Editing a nanobody against a Lacticaseibacillus DUF2922 protein

The target is a DUF2922 domain-containing protein from Lacticaseibacillus.

Target sequence: MRSLSLTFKTAANKTKTLRLSAYSGDLTPDVAQKFMTALIDADQFYRDGVKQYATPVSARMIDTTSQDIWTADATA

Starting nanobody, numbered sequentially like the target: QVQLQESGGGLVQSGGSLRLSCAASRNIIGAASVGWYRQAPGNQRELVASIAWYGSTNYVDSVKGRFTISRDIAENTVYLQMNSLNPEDTAVYYCKGSISLEYDSPEYWGKGTQVTVSS

This is the structural model for those sequences.
Amino acid sequence: MRSLSLTFKTAANKTKTLRLSAYSGDLTPDVAQKFMTALIDADQFYRDGVKQYATPVSARMIDTTSQDIWTADATA
Amino acid sequence: QVQLQESGGGLVQSGGSLRLSCAASRNIIGAASVGWYRQAPGNQRELVASIAWYGSTNYVDSVKGRFTISRDIAENTVYLQMNSLNPEDTAVYYCKGSISLEYDSPEYWGKGTQVTVSS
């Protein structure tokens, strides 16, 4: 399973992270940068008067794999 | 406040083409999943084509090969190129944008544009 972790600073200089799941396609730096730029430039996302997506910090792809090391018998 | 506005509808003869535009009032297209929907009289509104925030496109079977969804992030606009139109494509066409956020998933609808295909 792949997800994109986008980190911003708020206008109050606090760290804010948004995690997105992608079902297909390549998550390139260009895709991530365009997403972050849109959120910042839209200037629509405020909490208690503070702009939540003010400064881009990083984009990280997180690839999670799981391996079953034991499973109970599913037959009743 | 984000607003979506459709344009490019009109009357066209069967076999013709139209290009619909969906312009956003704010810079959101790079973060939005956008879909084109249509509603004919007496029917439910149905998805026609969509483009994900990461650029992947999807189409319903009835329009594959005839319709193309695309976007221009710099122009804040999503397009629907409609070719080989037939009377069954007659409907009001709406664009819908959505943005997935951690505690909110805002959705935006346009007001629609009429497409009429004469036989």
């Amino acid at each position: 399973m792949r997800s994109l972790s986008l980190t911003f600073k708020t206008a109050a200089n606090k760290t804010k992270t948004l995690r997105l799941s992608a079902y297909s396609g390549d998550l390139t730096p260009d895709v991530a940068q365009k997403f972050m730029t849109a959120l910042i430039d839209a200037d629509q996302f405020y909490r208690d008067g503070v702009k939540q997506y003010a400064t881009p910090v990083s984009a990280r792809m997180i690839d999670t794999t799981s391996q079953d090391i034991w499973t109970a018998d599913a037959t009743a | 406040q984000v607003q979506l506005q459709e344009s490019g509808g009109g009357l066209v003869q069967s076999g013709g083409s139209l290009r619909l535009s969906c312009a956003a009032s704010r810079n959101i297209i790079g973060a939005a999943s956008v879909g084109w929907y249509r509603q004919a009289p007496g029917n439910q509104r149905e998805l026609v084509a969509s483009i994900a925030w990461y650029g992947s496109t999807n189409y319903v079977d009835s329009v594959k090969g005839r319709f193309t969804i695309s976007r221009d992030i710099a122009e804040n606009t999503v397009y629907l190129q409609m070719n080989s139109l037939n009377p069954e494509d007659t409907a009001v066409y709406y664009c819908k944008g959505s943005i997935s956020l951690e505690y909110d998933s805002p959705e935006y609808w346009g007001k629609g544009t009429q497409v009429t295909v004469s036989s």

All structures and binding effects described here come from prediction, and none from measurement.

Trial 1 makes Y103→E, S105→Y and P106→L in the binder's CDR3. Y103 and S105 have no steady contact, and P106 only grazes the target's F45. The variant should bind more tightly than the starting design, and it becomes the incumbent. E103 forms a salt bridge with the target's R47, L106 packs against its Q44 and F45, and Y105 makes no lasting contact. The new charge pair and the added hydrophobic contact are both plausible contributors.

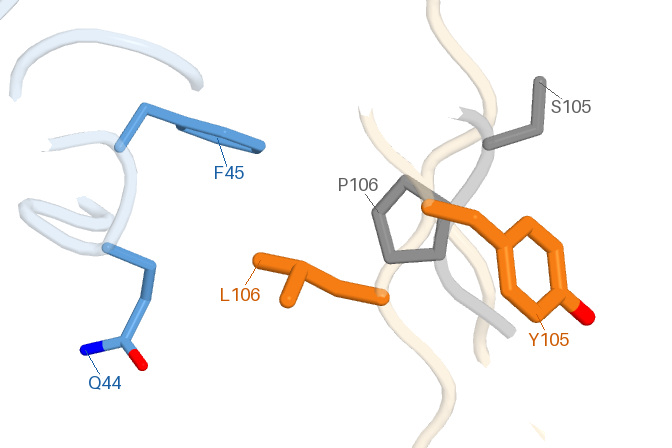
P106→L and S105→Y near the target's Q44 and F45, with old side chains gray, new ones orange and target residues blue. The close-ups each come from a single predicted structure, whose polar contacts are dashed; the text goes by what most predictions agree on, which may be fewer bonds.

Trial 2 combines A52→P, W53→F and Y54→D in CDR2 with S100→D in CDR3. W53 lies against the target's L4, L20, Y23, L27, V31 and F35, and Y54 against its Y23, while A52 and S100 make no steady contact. Under these edits, predicted affinity goes up, and all four carry forward. P52 now rests on the target's Y23, and F53 keeps the tryptophan's partners except L4. D54 hydrogen-bonds to the target's backbone at Y23, S24 and G25, while D100 stays unengaged. A short carboxylate is well suited to a loop's exposed amides, which may explain part of the gain.

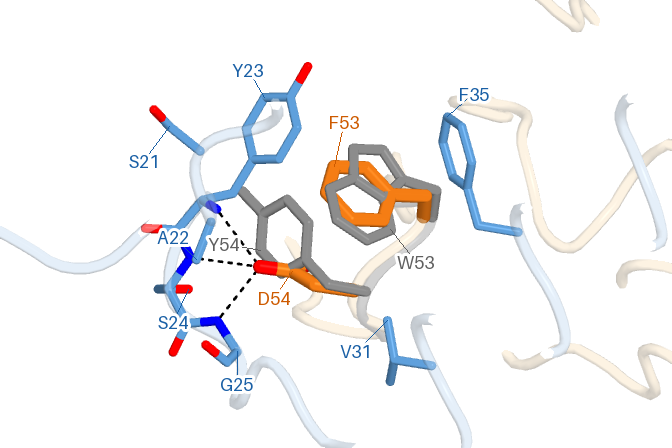
W53→F and Y54→D beside target residues S21 to G25, V31 and F35.

Trial 3 tries F53→L in CDR2 with D104→E and Y108→H in CDR3. F53 occupies the target's hydrophobic patch around L20 and F35, D104 leans on its F45, and Y108 brushes its Q44. The variant's affinity is estimated to be far lower than the incumbent's. No reliable bound structure emerges. Leucine may cover the patch less well than an aromatic ring, though the other edits could also be responsible.

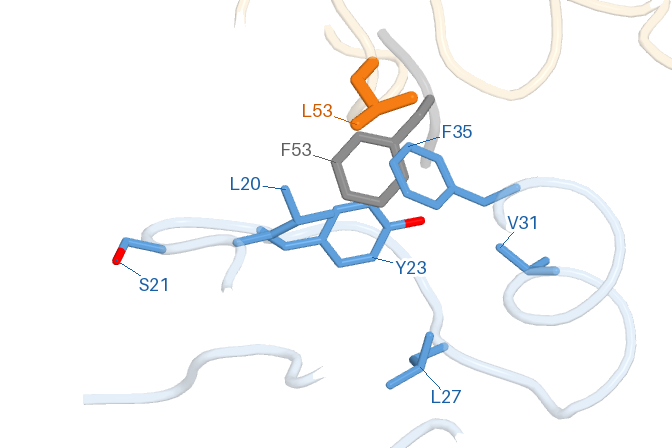
F53→L among the target's L20, S21, Y23, L27, V31 and F35.

Trial 4 makes N27→R and S33→I in CDR1 and I99→A in CDR3. N27 touches the target's A38 and hydrogen-bonds to its D41, S33 skims its Y23, and I99 packs against its F45. Our model suggests that these edits hinder recognition of the target. R27 gains a salt bridge to D41 and I33 settles on Y23, but A99 loses hold of F45, and the binder's R26 loses its hydrogen bond to the target's A42 backbone. An exposed salt bridge may be too little to repay those losses.

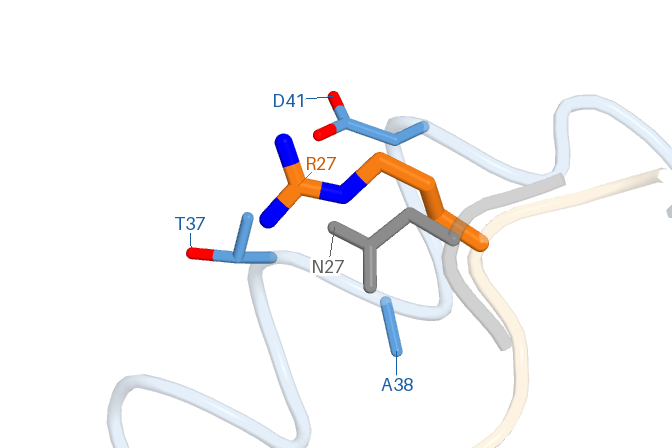
N27→R next to the target's T37, A38 and D41.

Trial 5 brings A31→I in CDR1 together with I99→L, L101→R and Y108→P in CDR3. A31 sits against the target's F35 and L39, I99 against F45, and Y108 at the edge of Q44. L101 nestles among the target's L18, F35, L39, F45 and Y53. This variant should bind far less tightly than the incumbent. The model cannot place it with confidence. Putting a charge into the greasy site around binder position 101 is a likely cost, although nothing isolates it.

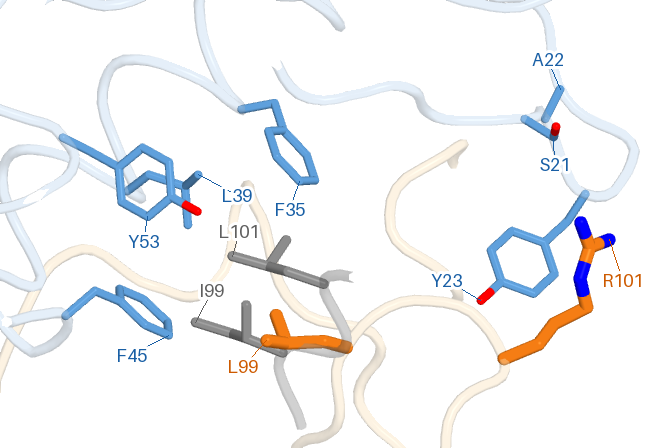
L101→R and I99→L overlaid on the incumbent's pose, near the target's Y23, F35, L39, F45 and Y53.

Trial 6 tests R26→Y in CDR1 with L101→F and D104→E in CDR3. R26 packs on the target's A42 and hydrogen-bonds to its backbone, L101 fills its hydrophobic site, and D104 touches the target's F45. Under this combination, computed affinity drops sharply. There is no trustworthy pose to inspect. Phenylalanine keeps position 101 nonpolar, so shape may matter there too, but the loss of R26 or the recurring D104→E could equally be the cause.

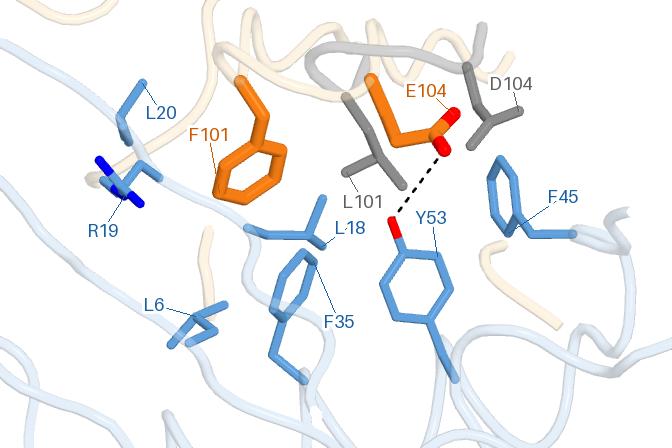
L101→F and D104→E with the target's L6, L18, R19, L20, F35, F45 and Y53.

Trial 7 changes four binder residues: A31→L, S33→T, P52→S and E102→D. A31 contacts the target's F35 and L39, P52 rests on its Y23, and S33 and E102 only graze its Y23 and R19, respectively. Affinity is estimated to be much lower than the incumbent's. L31 adds contact with the target's A38 and D102 bonds to its R19 backbone, but T33 and S52 leave Y23. The binder's N27 also lets go of the target's D41, perhaps because the bulkier L31 pushes CDR1 off the helix.

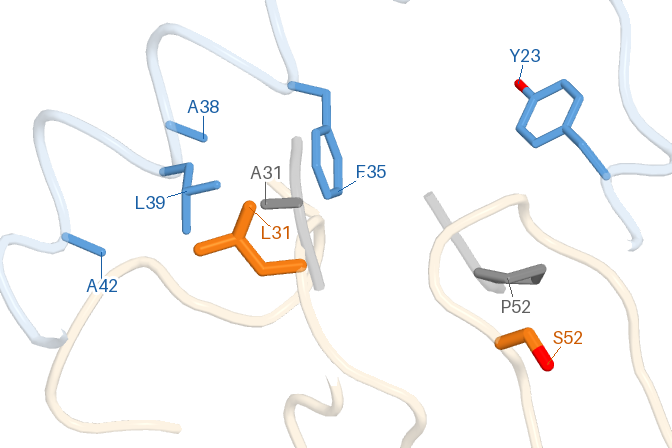
A31→L and P52→S with the target's Y23, F35, A38, L39 and A42.

Trial 8 makes F53→W and D54→L in CDR2 and L106→V in CDR3. F53 covers the hydrophobic patch, D54 bonds to the target's backbone from Y23 to G25, and L106 touches its Q44 and F45. The model suggests that these edits weaken recognition. W53 no longer reaches the target's L20 or Y23, and V106 keeps only F45. L54 lies along the target loop, but its side chain cannot accept hydrogen bonds, so the missing polar grip is one likely cost.

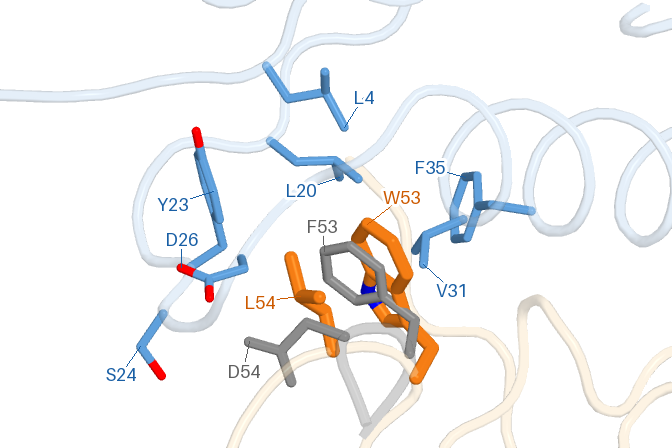
D54→L and F53→W beside the target's L4, L20, Y23, S24, D26, V31 and F35.

Trial 9 joins G30→S in CDR1 with I99→Y and Y108→H in CDR3. G30 lightly touches the target's K34, F35 and A38, I99 packs against its F45, and Y108 brushes its Q44. The variant should bind much less tightly than the incumbent. S30 meets K34, Y99 spreads over the target's L39, A42 and F45, and H108 remains marginal. Meanwhile the binder's N27 and I28 lose the target's D41 and A42, respectively. The added bulk may displace CDR1 even as it makes contacts of its own.

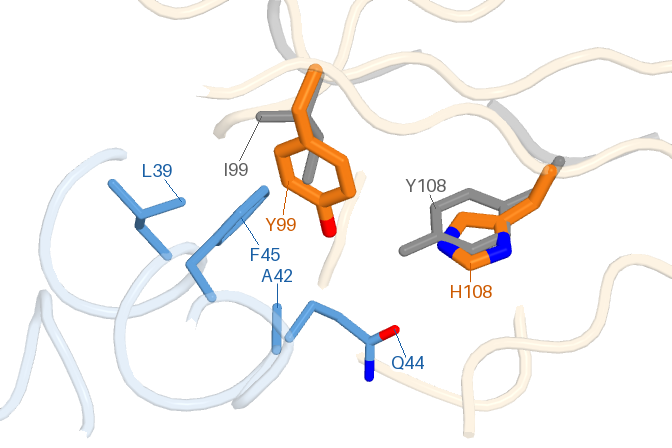
I99→Y and Y108→H near the target's L39, A42, Q44 and F45.

Trial 10 makes G30→S and A31→D in CDR1, and P52→F and S56→N in CDR2. G30 and A31 face the target helix around F35, P52 touches the target's Y23, and S56 hydrogen-bonds to its S24. Under these edits, predicted affinity falls steeply. The complex cannot be modelled with confidence. An aspartate facing the target's F35 and L39 would probably shed water without finding a polar partner, which makes it one suspect among the four.

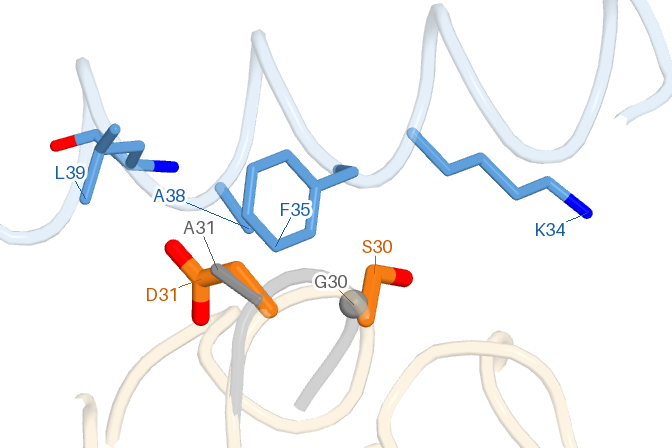
A31→D and G30→S facing the target's K34, F35, A38 and L39.

Trial 11 alters all three binder loops with N27→K, G30→L, F53→S and E103→W. N27 bonds to the target's D41, G30 skims the same helix, F53 covers the hydrophobic patch, and E103 pairs with the target's K16 and R47. The variant's affinity is estimated to be far below the incumbent's. No dependable pose is found. Removing both the aromatic anchor and the salt bridges is probably too much, though their shares cannot be separated.

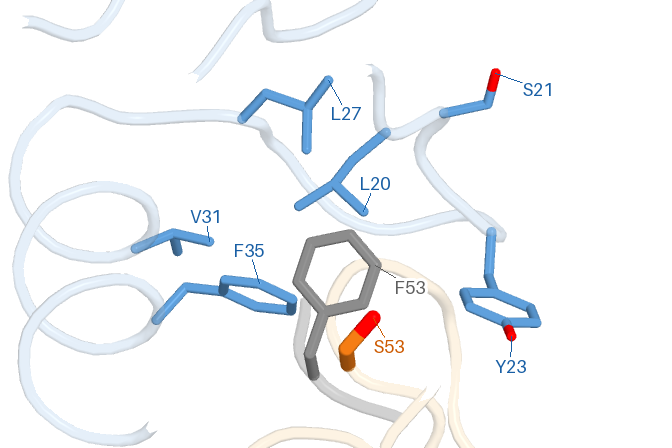
F53→S overlaid on the incumbent's pose, among the target's L20, S21, Y23, L27, V31 and F35.

Trial 12 makes the single edit S56→D in CDR2, where the serine packs against the target's S24 and hydrogen-bonds to it. Our model suggests that S56→D hinders recognition. D56 keeps both interactions, so the contacts do not explain the decline. Another negative charge close to the binder's D54 and the target's D26 may be unfavorable.

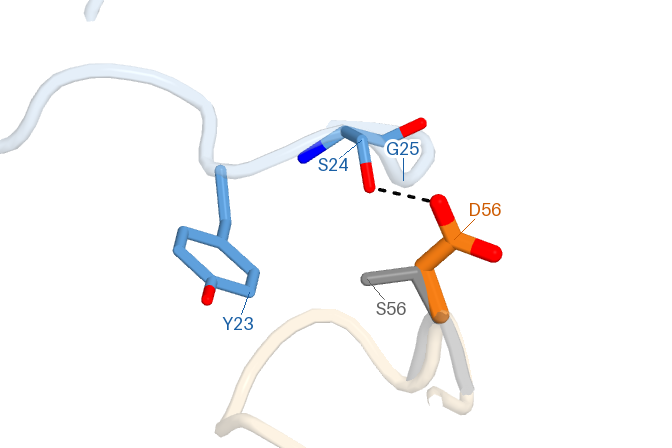
S56→D beside the target's Y23, S24 and G25.

Trial 13 tries P52→I in CDR2, replacing the proline that rests on the target's Y23. The P52→I variant should bind less tightly than the incumbent. I52 still touches Y23, but contacts shift elsewhere: the binder's S56 stops packing on the target's S24 and bonds to its G25 backbone, and L101 loses the target's F45. Proline's value may lie in holding the loop's shape.

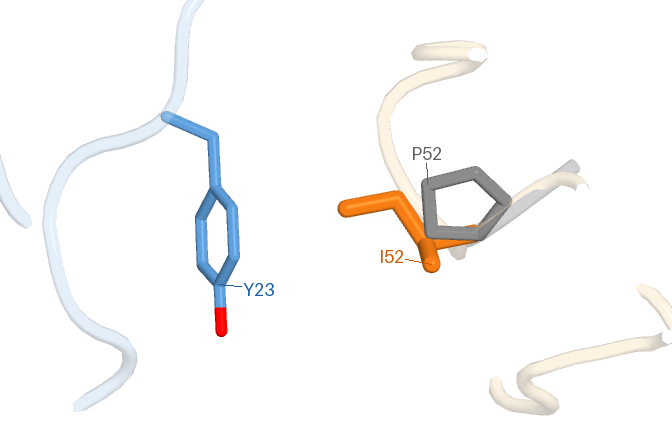
P52→I against the target's Y23.

Trial 14 combines G30→S in CDR1 with L101→E, L106→V and Y108→L in CDR3. L101 sits in its hydrophobic site and L106 lies on the target's Q44 and F45, while G30 and Y108 make only glancing contact. Under these edits, modelled affinity goes down a long way. The variant has no convincing bound arrangement. As with arginine earlier, a charge probably suits the nonpolar surroundings of position 101 poorly, though again it comes with other edits.

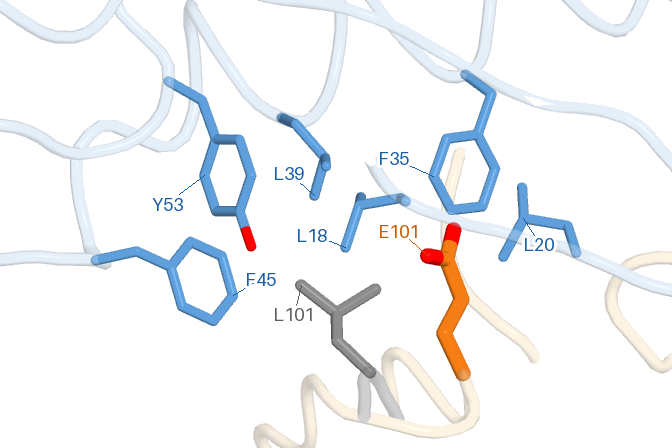
L101→E overlaid on the incumbent's pose, among the target's L18, L20, F35, L39, F45 and Y53.

Trial 15 makes A32→S in CDR1, where the alanine has no steady contact with the target. The variant's affinity is estimated to be higher than the incumbent's, and it takes over. S32 makes no steady contact either. However, the binder's A31 gains the target's A38, and D104 gains a salt bridge to the target's K16 and a hydrogen bond to its Y53, while L101 loses F45. The effect is presumably indirect, perhaps through how the loops settle.

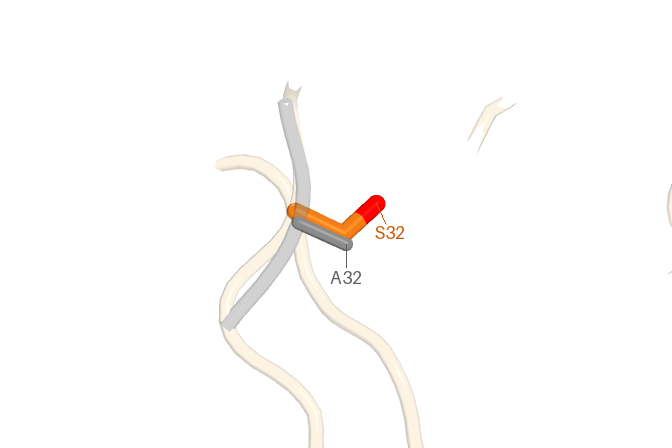
A32→S, with no target residue near enough to be drawn.

Trial 16 makes R26→G, G30→R and S33→T in CDR1 with D54→S in CDR2. R26 and D54 bond to the target's backbone, at A42 and at Y23 to G25, while G30 and S33 barely reach the target. The model suggests that these edits greatly hinder recognition. G26 and T33 make no steady contact, R30 stays peripheral, and S54 keeps only packing against Y23. Giving up backbone hydrogen bonds at two separate sites is a likely explanation.

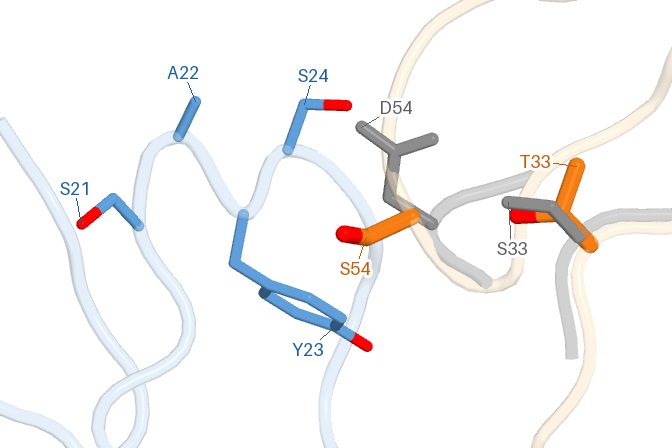
D54→S and S33→T near target residues S21 to S24, with the incumbent overlaid on the variant's pose.

The best design overall comes from trial 15 and carries A32→S, A52→P, W53→F, Y54→D, S100→D, Y103→E, S105→Y and P106→L. It is predicted to bind far better than the starting nanobody, with a confidently modelled interface.

Final sequence: QVQLQESGGGLVQSGGSLRLSCAASRNIIGASSVGWYRQAPGNQRELVASIPFDGSTNYVDSVKGRFTISRDIAENTVYLQMNSLNPEDTAVYYCKGSIDLEEDYLEYWGKGTQVTVSS

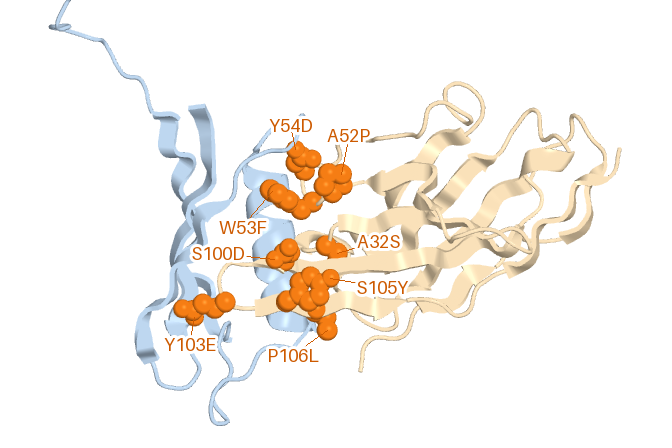
The whole final complex, with the target pale blue, the binder pale orange and side chains that differ from the start as orange spheres.

Against this target, the predictions favor a hydrophobic center with well-placed polar groups around it. In the center, the binder's F53 covers the target's L20, Y23, L27, V31 and F35, and L101 meets its L18, L39 and Y53. Aliphatic side chains at binder positions 99 and 106 cover the target's F45. Small residues at binder positions 30 and 31 appear to let CDR1 lie close to the helix, with R26 bonding to the target's A42 backbone and N27 to its D41.

Around that center, the predictions favor aspartate at binder position 54 for the target's Y23 to G25 backbone, and the acidic E103 and D104 for its K16 and R47. Single edits support proline at binder position 52 and serine at 32 and 56. The other preferences rest on grouped edits and are less certain. They argue against charges at binder positions 31 and 101, a smaller side chain at 53, extra bulk against the helix, and giving up the hydrogen bonds to the target's backbone.